Scientist: The target is a YchJ-like middle NTF2-like domain-containing protein from Gammaproteobacteria.

Target sequence: MSGKSVAKTPKQLMRARFSAYTIGGHGQYLMDTWHPAYSRGNTANSLSLKTHDWRSLQILRAGQDGNKGGVEFVADFVDNQGVLQRHHEMSYFERHKGRWYYTDGRVDIRPIEQAKDAG

Starting nanobody, numbered sequentially: QVQLVESGGGLVQTGGSLRLSCAASGRDLFRYPVGWFRQAPGKEREFVSSIIWFSGETFYANSVKGRFTISRDNAKNTVYLQMNSLKAEDTAVYYCAAKEYFGSLELSASEVDYWGQGTQVTVSS

Here is the predicted structure of the unmutated complex.
Amino acid sequence: MSGKSVAKTPKQLMRARFSAYTIGGHGQYLMDTWHPAYSRGNTANSLSLKTHDWRSLQILRAGQDGNKGGVEFVADFVDNQGVLQRHHEMSYFERHKGRWYYTDGRVDIRPIEQAKDAG
Amino acid sequence: QVQLVESGGGLVQTGGSLRLSCAASGRDLFRYPVGWFRQAPGKEREFVSSIIWFSGETFYANSVKGRFTISRDNAKNTVYLQMNSLKAEDTAVYYCAAKEYFGSLELSASEVDYWGQGTQVTVSS
């Protein structure tokens, strides 16, 4: 059991969860760190499937106030049609018994206009 | 639905101070960028100040920097605007504003999702 660290801030948890989504095969970790009141309808198996070809992550701001936390980030991915998409999310977190849990987020996804090559 | 209720307006002398409050009912302000706009007679609503609740990041219009301070109180679901060194040009109806979409409230008034009823601030000599 030793050697595994628990995320100490919402920012750390968000990064760990993003990595878990990117790598695939870590649905149990995603379920374990998701507040159970918010995770209905999801399973460790379904969350272990890779969803996107993630290319980047940029955290815009992060913080906490008591046992509530937030992380706003942008992550770019290539969709199944080869279009680069920008995932902009405001993620919320709660701390219970010294551990942070993801609760929910607001998401906006928009295509990124690619540079023209032939002019 | 979010309902925003301002209070603390009134008549004050030049150089004086007022503290405005914006209490939310129906929703937790933690999840929303929240701020203040003001509208003088015959003018458009203009941005005054905003706060990103979870990060504590604050923004101010240049005309109020150093004189106004925005703050929050989680226990009361309330945002405050402390206004010091008031000038005649600060006379306006002050509106609390919130936006469901994340990001700064420095955007134009047309992008605000929720407005309070407004509270009058009058600065006289």

Colleague: All structures and binding changes here come from computational prediction, not from laboratory measurement.

Scientist: What does S55→N/L105→K do to the nanobody?

Colleague: This mutant is predicted to bind more weakly than the start, which remains the baseline. S55 in CDR2 only grazes target R61, A62 and G63, and L105 in CDR3 has no consistent partner. The mutant cannot be placed reliably on the target, so contacts don't explain the loss.

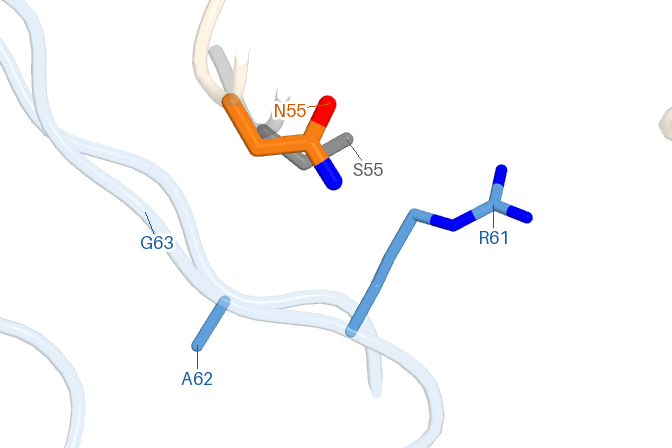
S55→N near target R61, A62 and G63, with the old side chain gray, the new one orange and target residues blue. These views use one predicted model apiece and draw its polar contacts as dashes; the text counts only contacts that most of the models share.

Scientist: And W53→G/S55→N, both in CDR2?

Colleague: That is predicted to be beneficial and becomes the baseline. W53 brushes target D65, while glycine makes no lasting contact, and N55 sits as lightly as serine. Removing a bulky, little-used ring may let the loop settle, though neither swap is tested alone.

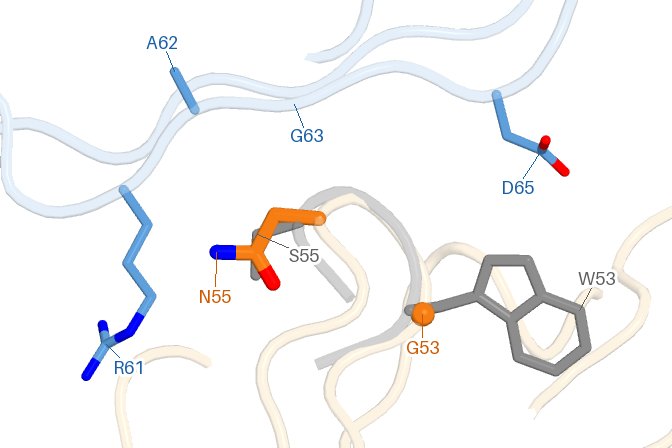
W53→G/S55→N beside target R61, A62, G63 and D65.

Scientist: Building on that, what about F30→Y/F54→L?

Colleague: Predicted affinity is much lower. In CDR1, F30 rests against target K68, G69 and Y92, and tyrosine loses G69. In CDR2, F54 covers target R61, A62, G70 and M90, and leucine trades A62 for G63. New salt bridges elsewhere don't compensate, perhaps because this patch is sensitive to side-chain shape.

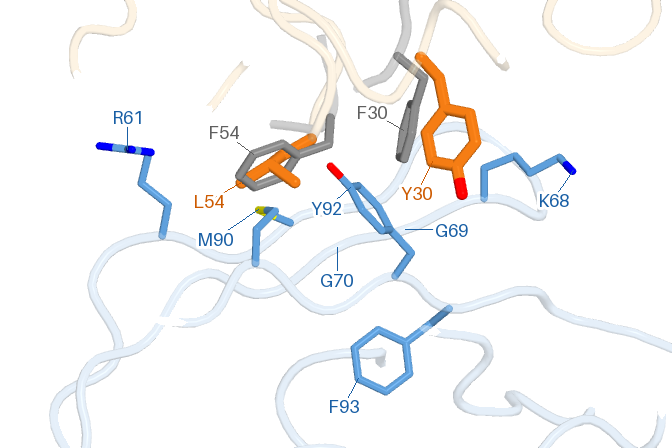
F30→Y/F54→L with target R61, K68, G69, G70, M90 and Y92.

Scientist: How does N55→R/G103→A fare?

Colleague: It scores far below the baseline. R55 brings a positive charge close to target R61, and alanine in CDR3 loses glycine's faint contact with target R61 and E72. Binder F54 also loses its backbone hydrogen bond to target Q64. Charge repulsion, a less flexible CDR3, or both could be responsible.

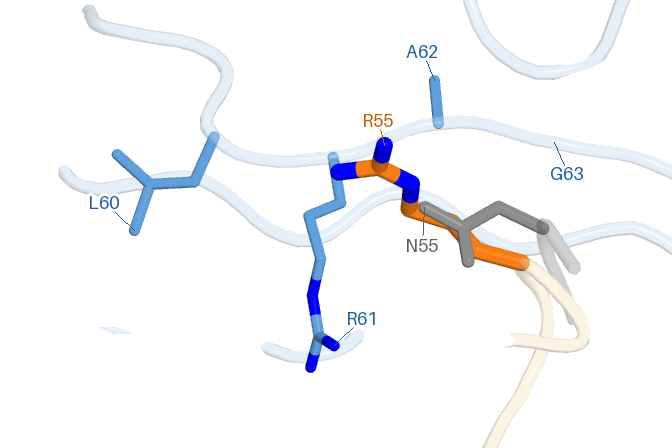
N55→R next to target L60, R61, A62 and G63.

Scientist: What happens with R31→I/I52→W?

Colleague: The calculation strongly disfavors it. In the baseline, R31 of CDR1 lies against target Y92 and forms a salt bridge with D104, while I52 of CDR2 leans on target R61. The mutant has no dependable bound structure, but isoleucine cannot supply the charge, and tryptophan may be too large.

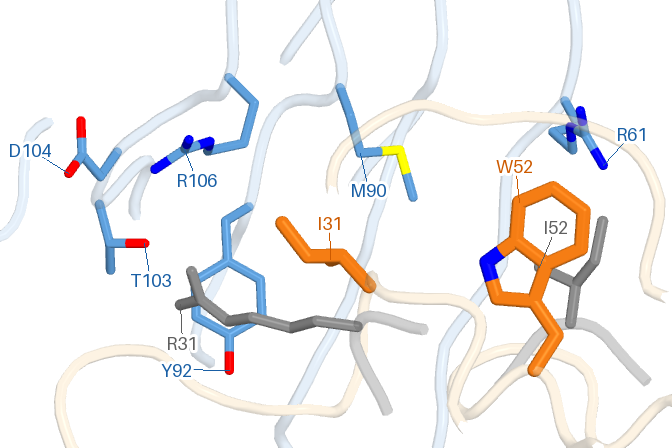
R31→I/I52→W with target R61, M90, Y92 and D104.

Scientist: And F30→Y/F102→M?

Colleague: It is predicted to be deleterious. F102 in CDR3 spreads across target E72, H88, E89, M90 and R106, whereas methionine retains only M90. Y30 loses target Y92, and binder E57 loses its salt bridge to target R61. A flexible chain probably covers these strands less well than a flat ring.

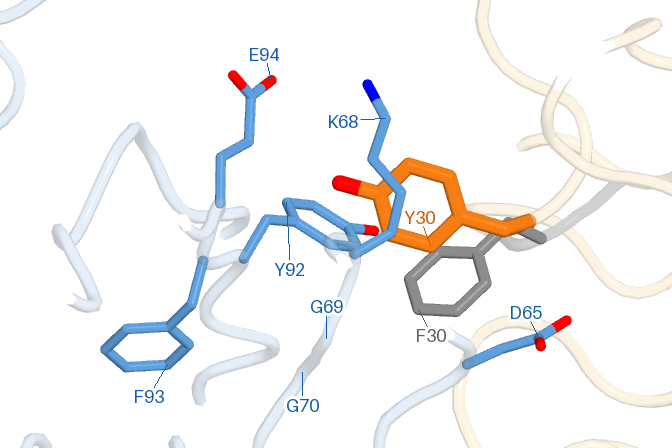
F30→Y near target K68, G69 and Y92.

Scientist: What about P33→L/S108→R, in CDR1 and CDR3?

Colleague: This mutant is predicted to bind much more tightly and is the new baseline. Neither position contacts the target consistently, before or after. However, binder Y101 now hydrogen-bonds to target R61 and E72 and nestles against E72. Binder I52 leaves target R61, and the backbone hydrogen bonds from binder F54 to target Q64 and binder E100 to target R106 disappear. The benefit seems indirect, perhaps through loop repositioning, and could come from either swap.

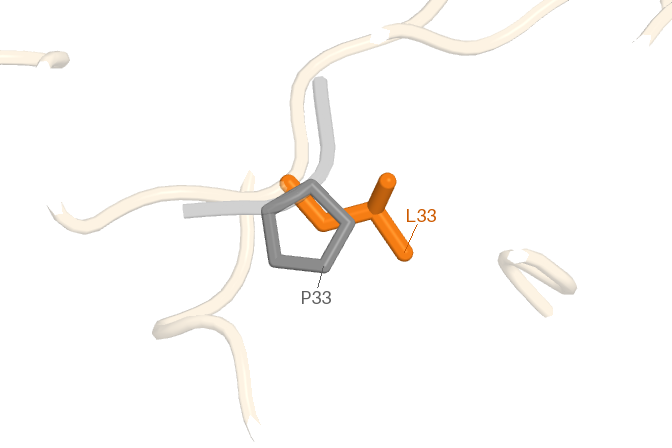
P33→L, with no target residue near enough to be drawn.

Scientist: From there, how does F30→Y/F54→Q do?

Colleague: It scores far below the new baseline. Y30 keeps the ring's contacts and adds hydrogen bonds to the target backbone at K68, G69 and G70. Q54 holds target G70 and M90 but lets go of R61 and A62. A polar amide may be a poor replacement for the ring there.

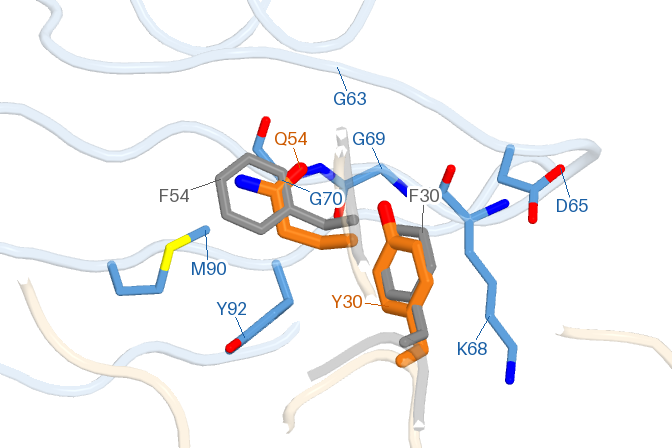
F30→Y/F54→Q among target K68, G69, G70, M90 and Y92.

Scientist: And F30→H/F102→L?

Colleague: Predicted affinity is much lower. H30 keeps phenylalanine's neighbors, L102 no longer reaches target D108, and framework N74 stops resting against target D65. These modest changes only partly explain so large a drop, though smaller side chains may fill both sites less snugly.

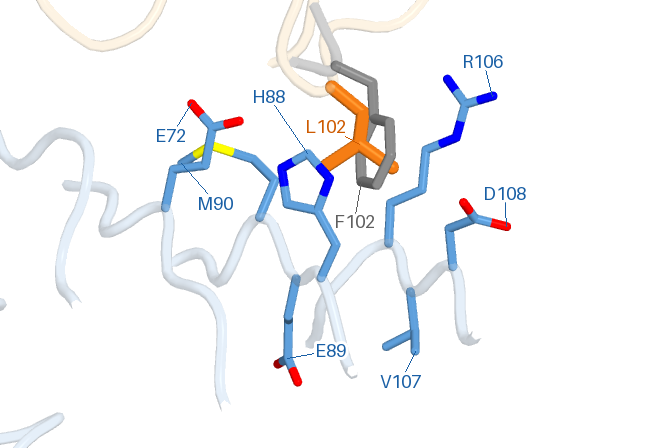
F102→L with target H88, E89, M90, R106 and D108.

Scientist: What if the pair is F30→Y/F102→L?

Colleague: That too is strongly disfavored by the calculation. Y30 hydrogen-bonds to the target backbone at K68 and G69, while L102 now keeps target D108 and loses R106. Both leucine mutants gain a salt bridge from binder E100 to target R106, without rescue. Leucine is a plausible culprit, but F30 changes in both as well.

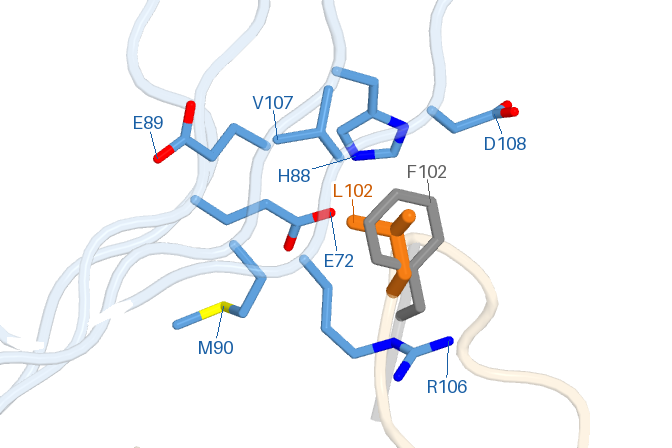
F102→L facing target H88, E89, M90, R106 and D108.

Scientist: How about R31→L/N55→E?

Colleague: It is predicted to bind far more weakly. L31 still lies against target Y92 but gives up the salt bridge to D104, while E55 gains one with target R61. Salt bridges may not be interchangeable: the one at binder 31 could be worth more, or glutamate at 55 could carry its own cost.

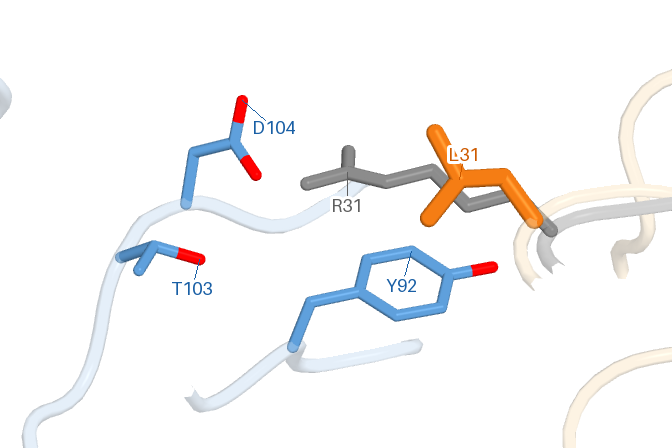
R31→L beside target Y92, T103 and D104.

Scientist: What does F30→D/F54→Q give?

Colleague: It is predicted to be highly deleterious, and no reliable binding arrangement emerges. The baseline's rings cover the target surface around G69, G70, M90 and Y92. Aspartate and glutamine are costly to remove from water, which probably makes them unsuitable there.

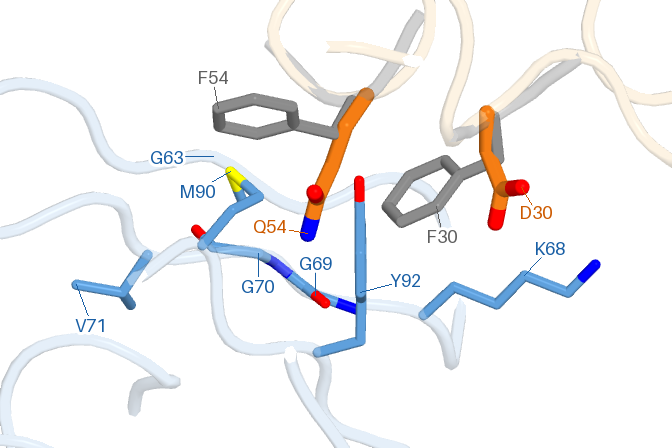
F30→D/F54→Q laid onto the baseline's pose, near target K68, G69, G70, M90 and Y92.

Scientist: And D28→N/F54→M?

Colleague: This one is predicted to be neutral, so the baseline stays. In CDR1, N28 replaces a salt bridge to target K68 with simple packing. M54 keeps phenylalanine's partners and adds target G63, and binder N55 gains a hydrogen bond to the backbone of target A62. A long, pliable hydrophobic chain seems able to stand in for this ring, although the swaps could offset each other.

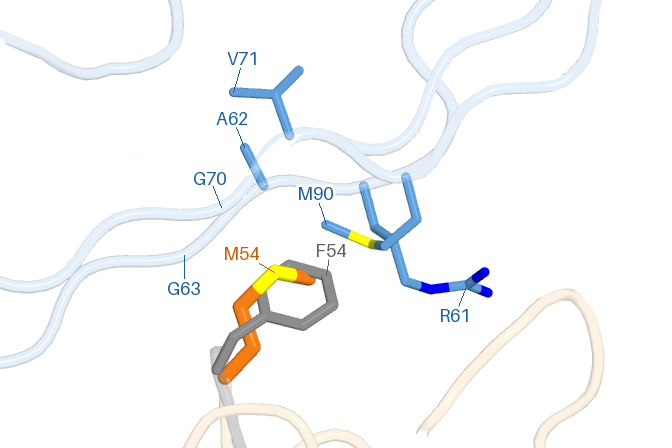
F54→M with target R61, A62, G63, G70 and M90.

Scientist: What about R31→F/F54→N?

Colleague: It scores far below the baseline, with no trustworthy placement on the target. Phenylalanine cannot form the salt bridge to target D104, and asparagine is short and polar for the patch around target G70 and M90. Either could account for the drop.

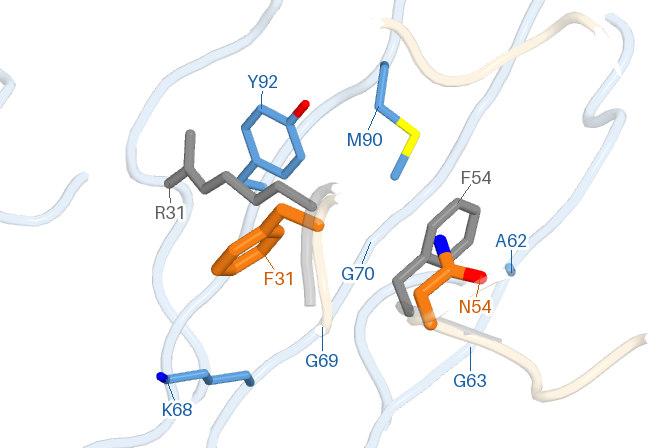
R31→F/F54→N near target A62, G70, M90 and Y92.

Scientist: And E57→L/G103→R?

Colleague: Predicted affinity is much lower. L57 in CDR2 forfeits the salt bridge to target R61. R103 switches its backbone hydrogen bond from target E72 to R61, lies on target H88 and pairs with D108, but approaches the target's positive R110. Binder Y101 loses its hydrogen bonds to target R61 and E72, so disruption of that polar network probably outweighs the gains.

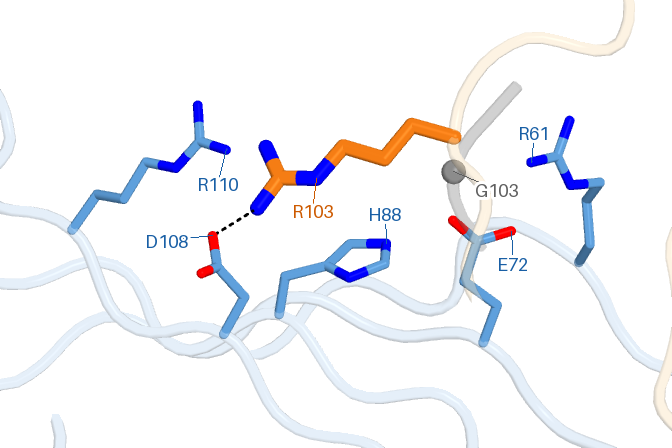
G103→R among target R61, E72, H88, D108 and R110.

Scientist: Which design comes out best overall?

Colleague: The one carrying P33→L/W53→G/S55→N/S108→R. It is predicted to bind much more tightly than the start, with a confidently modelled interface.

Final sequence: QVQLVESGGGLVQTGGSLRLSCAASGRDLFRYLVGWFRQAPGKEREFVSSIIGFNGETFYANSVKGRFTISRDNAKNTVYLQMNSLKAEDTAVYYCAAKEYFGSLELRASEVDYWGQGTQVTVSS

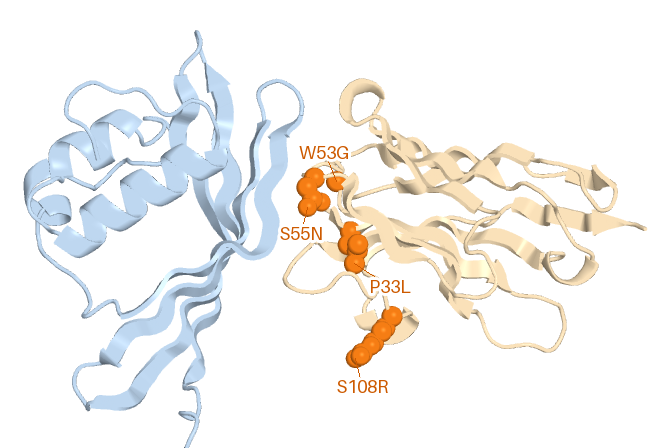
The final complex, with the target pale blue, the binder pale orange and side chains that differ from the start as orange spheres.

Scientist: So what does this target want from a binder?

Colleague: The predictions favor broad hydrophobic side chains laid across its strands. Binder F30 covers target K68, G69 and Y92, and binder F102 covers target H88, E89, M90, R106 and D108. Phenylalanine at binder 54, or possibly methionine, suits target R61, A62, G70 and M90.

Around these, they favor matched polar groups: binder R31 with target D104, binder E57 with target R61, binder N74 with target D65, and binder Y101 with target R61 and E72. Binder G103 offers its backbone to that same E72. The salt bridge from binder D28 to target K68 looks more dispensable.

The calculation disfavors mutants that replace F30, R31 or F102, put an amide at 54, charge position 55 or enlarge G103, though all these swaps come paired with others. The favored mutants keep the main contact residues and alter loop positions that touch the target little or not at all.